Student: The target is an EAL domain-containing protein: MPTLPVCRACRDGQDFPTAITMAFQPIVDVATRRIYAGEALVRGVDGASAASILGAVDERNRYAFDQACRIKAIECAAAIALPALLSINFMPNAVYNPEHCLRATLEATEHYQWPLHSIIFEVSEQEHMADPAHLLGILRAYQARGLKTAIDDFGAGYAGLGLLADFQPDLLKLDIALVRGIHTDRSRQAIVRHVTGMCEELGIAVIAEGIEEADEYRTLRDLGIHLQQGYLFARPQLRALPPVHWPD

The starting nanobody, numbered sequentially along its chain, is: QVQLQESGGGLVQPGGSLRLSCAASGFTSSIHEIGWFRQAPGKEREFVAASIWFINNPNYADSVKGRFTISTDNAKNTVYLQMNSLNSGDTAVYYCAANTNPAYLTILSSGYDYWGQGTQVTVSS

Predicted starting complex, target first:
Amino acid sequence: MPTLPVCRACRDGQDFPTAITMAFQPIVDVATRRIYAGEALVRGVDGASAASILGAVDERNRYAFDQACRIKAIECAAAIALPALLSINFMPNAVYNPEHCLRATLEATEHYQWPLHSIIFEVSEQEHMADPAHLLGILRAYQARGLKTAIDDFGAGYAGLGLLADFQPDLLKLDIALVRGIHTDRSRQAIVRHVTGMCEELGIAVIAEGIEEADEYRTLRDLGIHLQQGYLFARPQLRALPPVHWPD
Amino acid sequence: QVQLQESGGGLVQPGGSLRLSCAASGFTSSIHEIGWFRQAPGKEREFVAASIWFINNPNYADSVKGRFTISTDNAKNTVYLQMNSLNSGDTAVYYCAANTNPAYLTILSSGYDYWGQGTQVTVSS
């Protein structure tokens, strides 16, 4: 059996220098008007943007940052008694050994009494293109542990169908490029219709993200996509789940 | 792959209480939403209550809101229905049902993949 690589971040890594917190943005089920999940989005404790925080991430602190985000997301979700699934973004290039790198997550779920099986781990499709075998190894290990998995930004890159042939996540989030203006875009409607049909056949739930207009929402709903996220419904809110605006 | 077994039904006087239990077995990690339906003689099966399996996210039929409470105990793979202030309209066979589709939450019986055999609740003076 091949030996597992030693995590350089674990051995040589540095603490992340900035205090972080989480904002939550709802993923809603428009068919039942219920909140399906809250996506945890990193912020500075003073409200600094995700882009600002991510700008401080480098090779030396990447592991510590990824672990801090996982722990803080669980802590914040428990603190607000989030009445939905918790979605957490992770960095595959901060994960050298999926089982070892999950240890802090497991400890946080026990400490904060947050149910492990209510967690969704999200990763961008673009990370598959960077290192397909590594990403799939992580996703398979997480799924085997009963964690839900999501591929984010689907349709933004070139790897999409190959990824789904090799691994079926629990959820797939359509990139904003497929969603924006979909109500007047026959090509995007056709693509999304067939992606949705494919996902249904493979047992994958589809989420449409980046929805800002009521006509985008209606078009996606009519295509069979009931899980939706975007400013139309709610903007992210620091340390809270914001109220949802229901367009109908 | 998921098996559901109800218990706790019986005869109760109007105004009384009962607690139904549903034990889940098999691939219970695949359960997304779990809940209760009921069917009175000669009537269609109707939604009573449901929740996300791993997180308290309850949904109730209007006819039972404020009287019934759904809860889960994932360590025991069990869902409960606490029924208070029972009246004759609550007389029915109560079914536990599981929805394993992560794509949606539903009140429609057609959206639930696995069903128990049912337990009789009778409210009579």

Tutor: Every structure and effect on binding discussed here is computed, not measured.

Student: Do A to L at position 103 and T to W at position 106 together help or harm binding?

Tutor: They harm it, by prediction. In CDR3, A103 rests against the target's A205, and T106 grazes its T32. The mutant has no reliable pose. Added bulk may be the trouble, but neither mutation can be singled out.

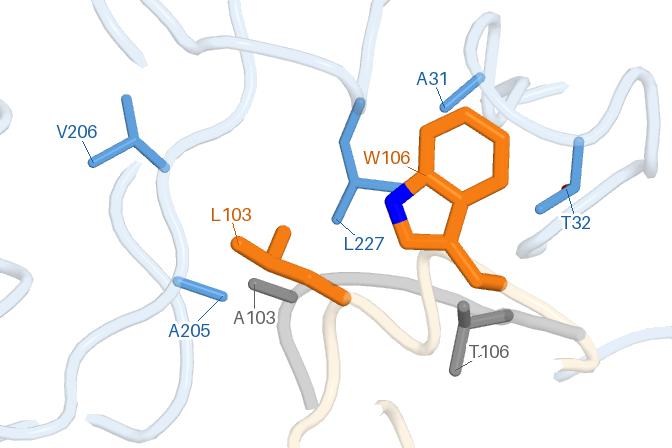
A to L at position 103 and T to W at position 106 near target T32 and A205, with old side chains gray, new ones orange and target residues blue. The close-ups each come from a single predicted structure, whose polar contacts are dashed; the text follows the consensus of the predictions, so the two can differ.

Student: Before I order I to Y at position 55 with T to H at position 106, do they hurt binding?

Tutor: Yes, predicted binding suffers. I55 in CDR2 lies on a largely nonpolar target patch of P83, A84, W114, P115 and S118, while T106 is peripheral. The model cannot place this design confidently, and either mutation could be responsible.

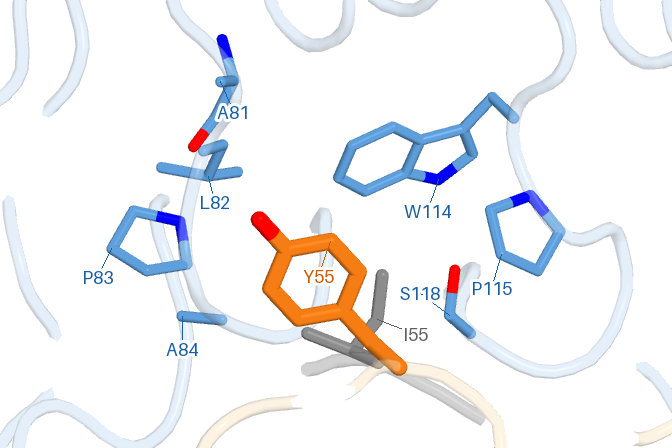
I to Y at position 55, laid onto the earlier pose, near target P83, W114 and P115.

Student: Does N to Q at position 57 make the association less stable?

Tutor: Yes, it is computed to be less stable. N57 in CDR2 hydrogen bonds to the target's R34 and the backbone of I35 and P83. Glutamine keeps the amide but reaches farther, which may not suit these surroundings. Its pose is uncertain.

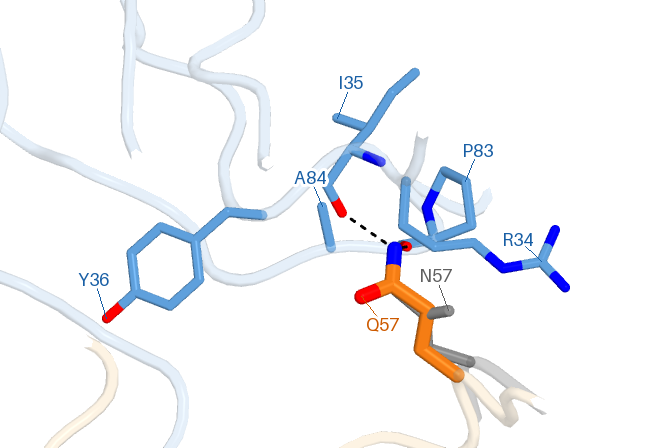
N to Q at position 57 near target R34, I35 and P83.

Student: Tell me plainly whether L to Y at position 105 helps or harms.

Tutor: It is predicted to harm. L105 in CDR3 only brushes the target's D29, T32 and R34. Tyrosine yields no dependable pose, and such light contacts don't explain why.

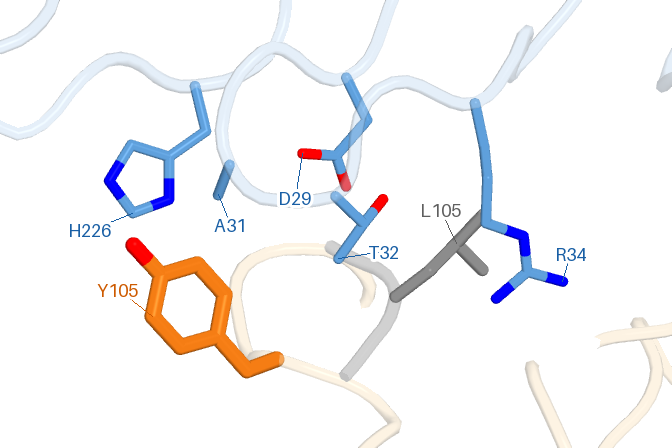
L to Y at position 105, laid onto the earlier pose, near target D29, T32 and R34.

Student: Before N to K at position 56 goes on the order sheet, does it hurt?

Tutor: Yes, modelled binding suffers. N56 in CDR2 hardly reaches the target's P83, and the lysine design has no convincing placement. Asparagine may matter more for loop shape than for contact.

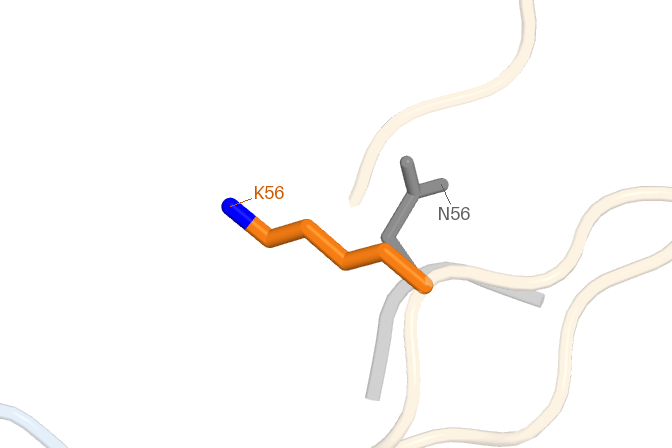
N to K at position 56, laid onto the earlier pose, with no target residue close enough to draw.

Student: Do E to G at position 33 and I to V at position 52 destabilize the complex?

Tutor: Yes, the predicted complex is less stable. E33 in CDR1 forms a salt bridge with the target's R34, and I52 in CDR2 leans on its L85. Glycine removes the charge and valine shortens the reach. The pose becomes doubtful, perhaps for either reason.

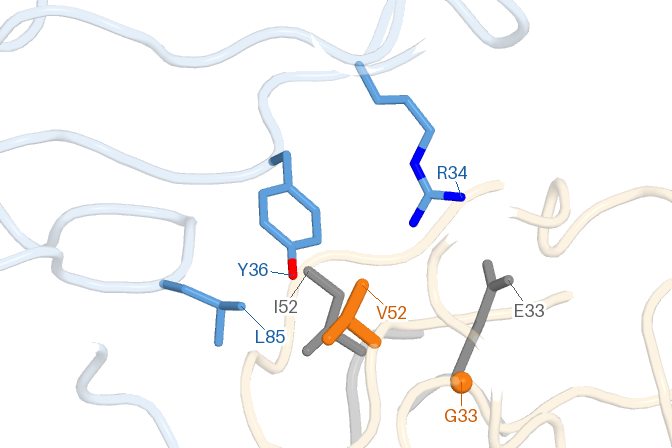
E to G at position 33 and I to V at position 52, laid onto the earlier pose, near target R34, Y36 and L85.

Student: Does N to R at position 59 help or harm?

Tutor: It harms predicted binding. N59 in CDR2 lies against the target's R34, so arginine would plausibly bring like charges together. No trustworthy pose emerges, and the starting design remains the running best.

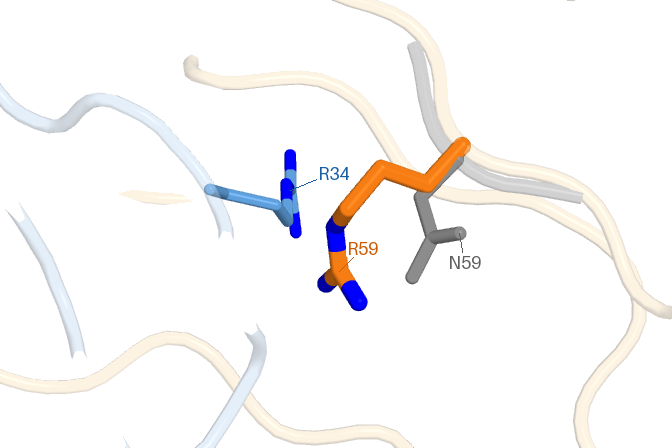
N to R at position 59, laid onto the earlier pose, beside target R34.

Student: Before I order N to L at position 59, does it hurt binding?

Tutor: No, it is actually predicted to help. Leucine keeps asparagine's contact with the target's R34 and also reaches T32. An uncharged, greasy side chain probably suits arginine's hydrocarbon stem and threonine's methyl group. The running best now carries L59.

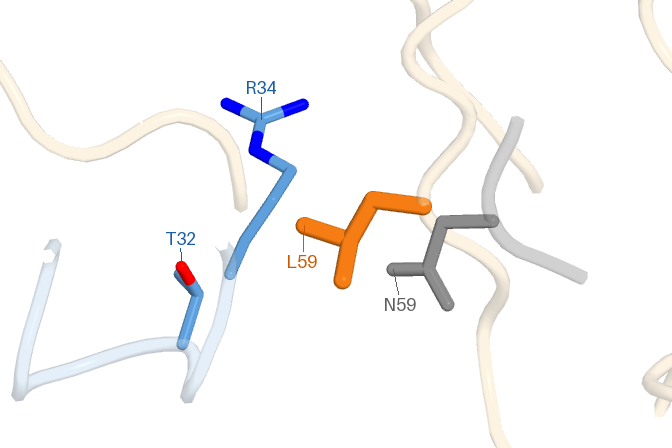
N to L at position 59 beside target T32 and R34.

Student: Does I to V at position 55 make the association less stable?

Tutor: No, computed stability is about the same. In the running best, I55 touches the target's A84, W114 and P115. Valine keeps A84 and gains P83 but loses W114 and P115, apparently an even trade. I55 stays.

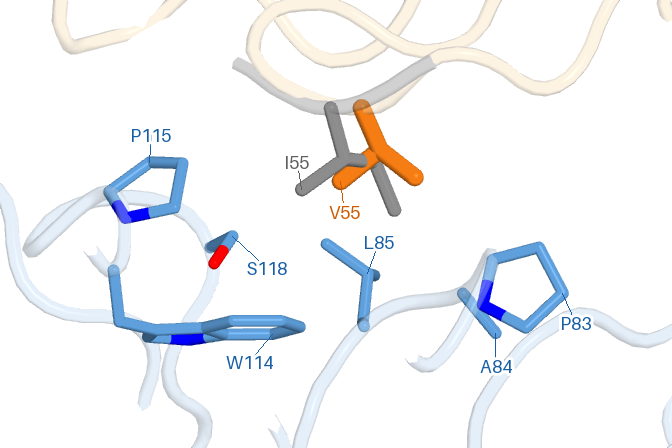
I to V at position 55 near target P83, A84, W114 and P115.

Student: Plainly, does N to L at position 57 help or harm?

Tutor: It harms predicted binding greatly. N57 packs against the target's R34 and hydrogen bonds to the backbone of I35 and P83. Leucine's side chain cannot form hydrogen bonds, which likely explains why no reliable pose survives.

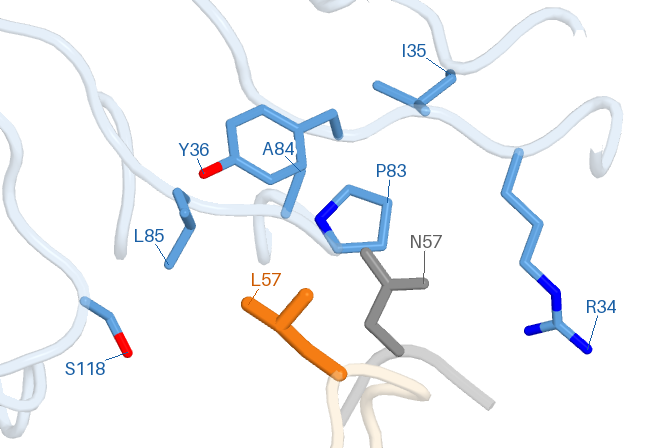
N to L at position 57 near target R34, I35 and P83.

Student: Before I order N to I at position 56, does it hurt?

Tutor: Yes, modelled binding suffers badly, with the pose left in doubt. N56's faint contact with the target's P83 doesn't explain that. With lysine also faring worse, I suspect asparagine supports a turn in CDR2.

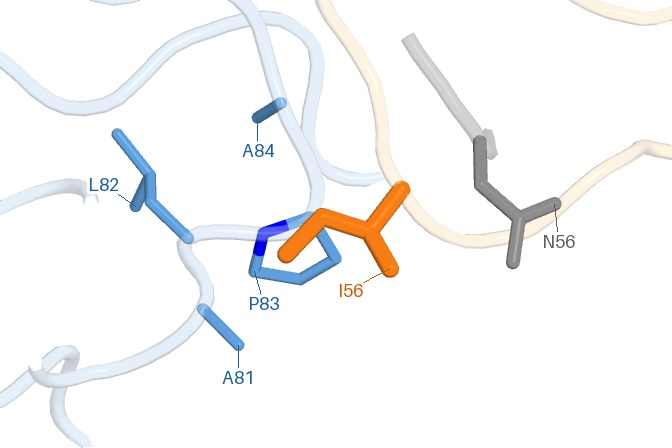
N to I at position 56, laid onto the earlier pose, near target P83 and A84.

Student: Does I to L at position 55 destabilize the complex?

Tutor: Yes, it is predicted to be far less stable. I55 sits on the target's A84, W114 and P115, whereas the leucine design cannot be placed with confidence. The two are equally large and similarly greasy, so shape may matter, though the contacts don't settle it.

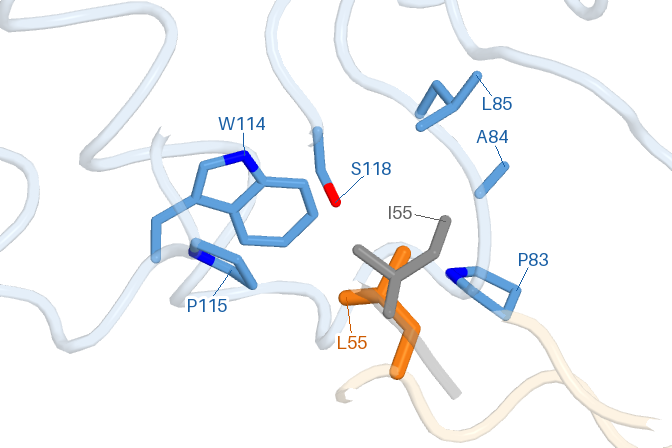
I to L at position 55 near target A84, W114 and P115.

Student: Does E to R at position 33 help or harm?

Tutor: It does great harm in the predictions. E33 pairs with the target's R34, and reversing its charge presumably turns attraction into repulsion. No credible pose remains.

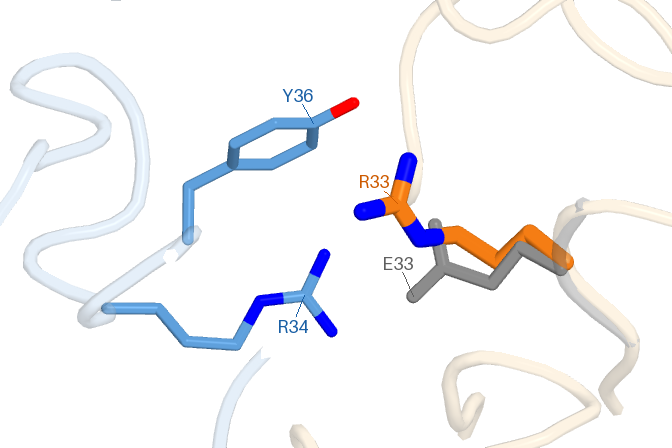
E to R at position 33, laid onto the earlier pose, near target R34 and Y36.

Student: Before P to L at position 58 goes on the order sheet, does it hurt?

Tutor: Yes, expected binding drops sharply. P58 only skims the target's R34, yet leucine leaves the pose unresolved. Proline restricts the backbone, so it may hold neighboring N57 and L59 in place.

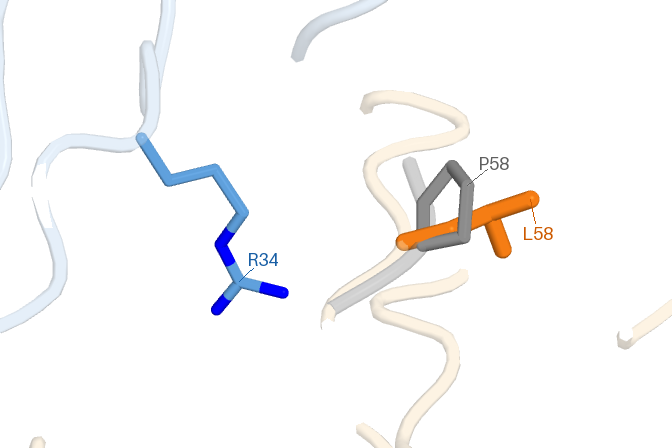
P to L at position 58, laid onto the earlier pose, near target R34.

Student: Does I to Y at position 52 make the association less stable?

Tutor: No, it is computed to be more stable. Isoleucine touches only the target's L85. Tyrosine keeps that, packs against R34 and Y36, and hydrogen bonds to the backbone of I35, so its ring and hydroxyl both seem useful. Elsewhere, the binder's F54 gains contact with target P115, while its N57 and N101 stop packing on R34 and G203, respectively. Y52 joins the running best.

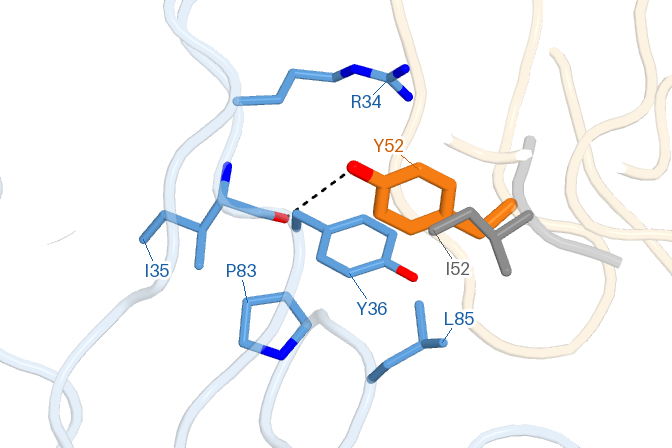
I to Y at position 52 near target R34, I35, Y36 and L85.

Student: Do I to F at position 55 and N to Q at position 57 together help or harm?

Tutor: They help greatly, by prediction. F55 covers the target's P83, A84, W114, P115 and S118, as isoleucine does in the running best, and adds L85. Q57 preserves asparagine's hydrogen bonds to R34 and the backbone of I35 and P83, and adds packing on R34. The binder's F54 also gains target S118, and its Y104 gains E200.

Both mutations enter the running best, but neither can take the credit alone. Glutamine by itself fares worse in the starting design, so its value may depend on F55, Y52 or L59.

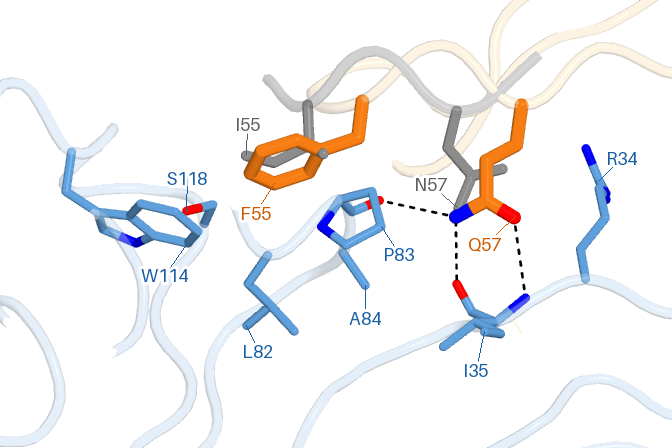
I to F at position 55 and N to Q at position 57 near target R34, I35, P83 and W114.

Student: Before I order S to G at position 109, does it hurt?

Tutor: Yes, predicted binding suffers greatly. Neither serine nor glycine at this CDR3 position touches the target steadily, but the pose shifts. The binder's F54 loses target H117 and S118, and its F55 loses P115. Glycine may loosen CDR3, with effects that spread across the interface.

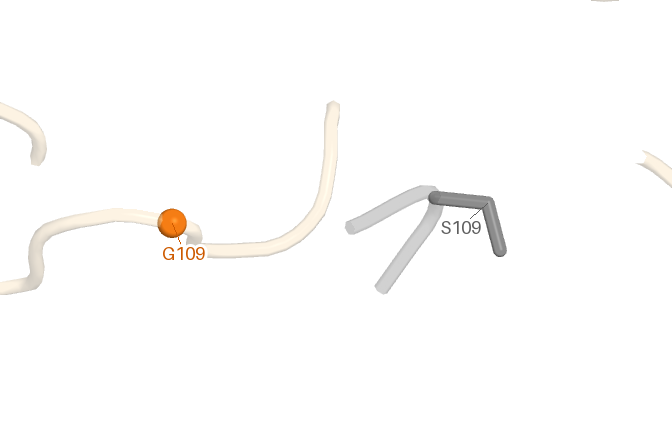
S to G at position 109, with the old binder laid onto the new pose and no target residue close enough to draw.

Student: Which design is best overall?

Tutor: The one carrying Y52, F55, Q57 and L59. Its interface is confidently modelled, and it is predicted to bind far better than the start.

Its sequence is: QVQLQESGGGLVQPGGSLRLSCAASGFTSSIHEIGWFRQAPGKEREFVAASYWFFNQPLYADSVKGRFTISTDNAKNTVYLQMNSLNSGDTAVYYCAANTNPAYLTILSSGYDYWGQGTQVTVSS

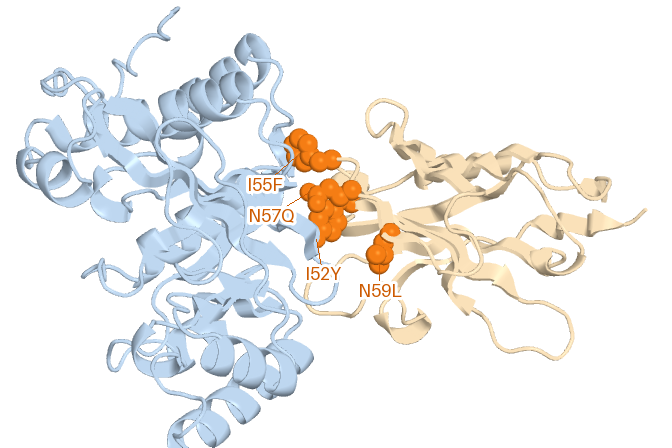
The final complex, with the target pale blue, the binder pale orange and side chains that differ from the start as orange spheres.

Student: What does this target want from a binder?

Tutor: Around the target's R34, the predictions favor an acidic residue at binder position 33, tyrosine at 52 reaching across to Y36, and leucine at 59 against T32. Position 57 wants an amide that can hydrogen bond to the backbone of I35 and P83, with glutamine favored only in the combination seen here.

On the patch formed by the target's P83, A84, L85, W114 and P115, they favor a suitably shaped hydrophobic side chain at binder position 55. The best design has phenylalanine there, with its F54 alongside on target L85, H117 and S118. CDR3 adds packing from P102 to L105, against target Y36, E200, A205, H226 and L227, and T106 hydrogen bonds to R34.

The predictions argue against arginine at binder positions 33 and 59, leucine at 55 or 57, and the bulkier CDR3 residues tried. They also favor keeping N56, P58 and S109, which contact the target little but may hold the loops in shape.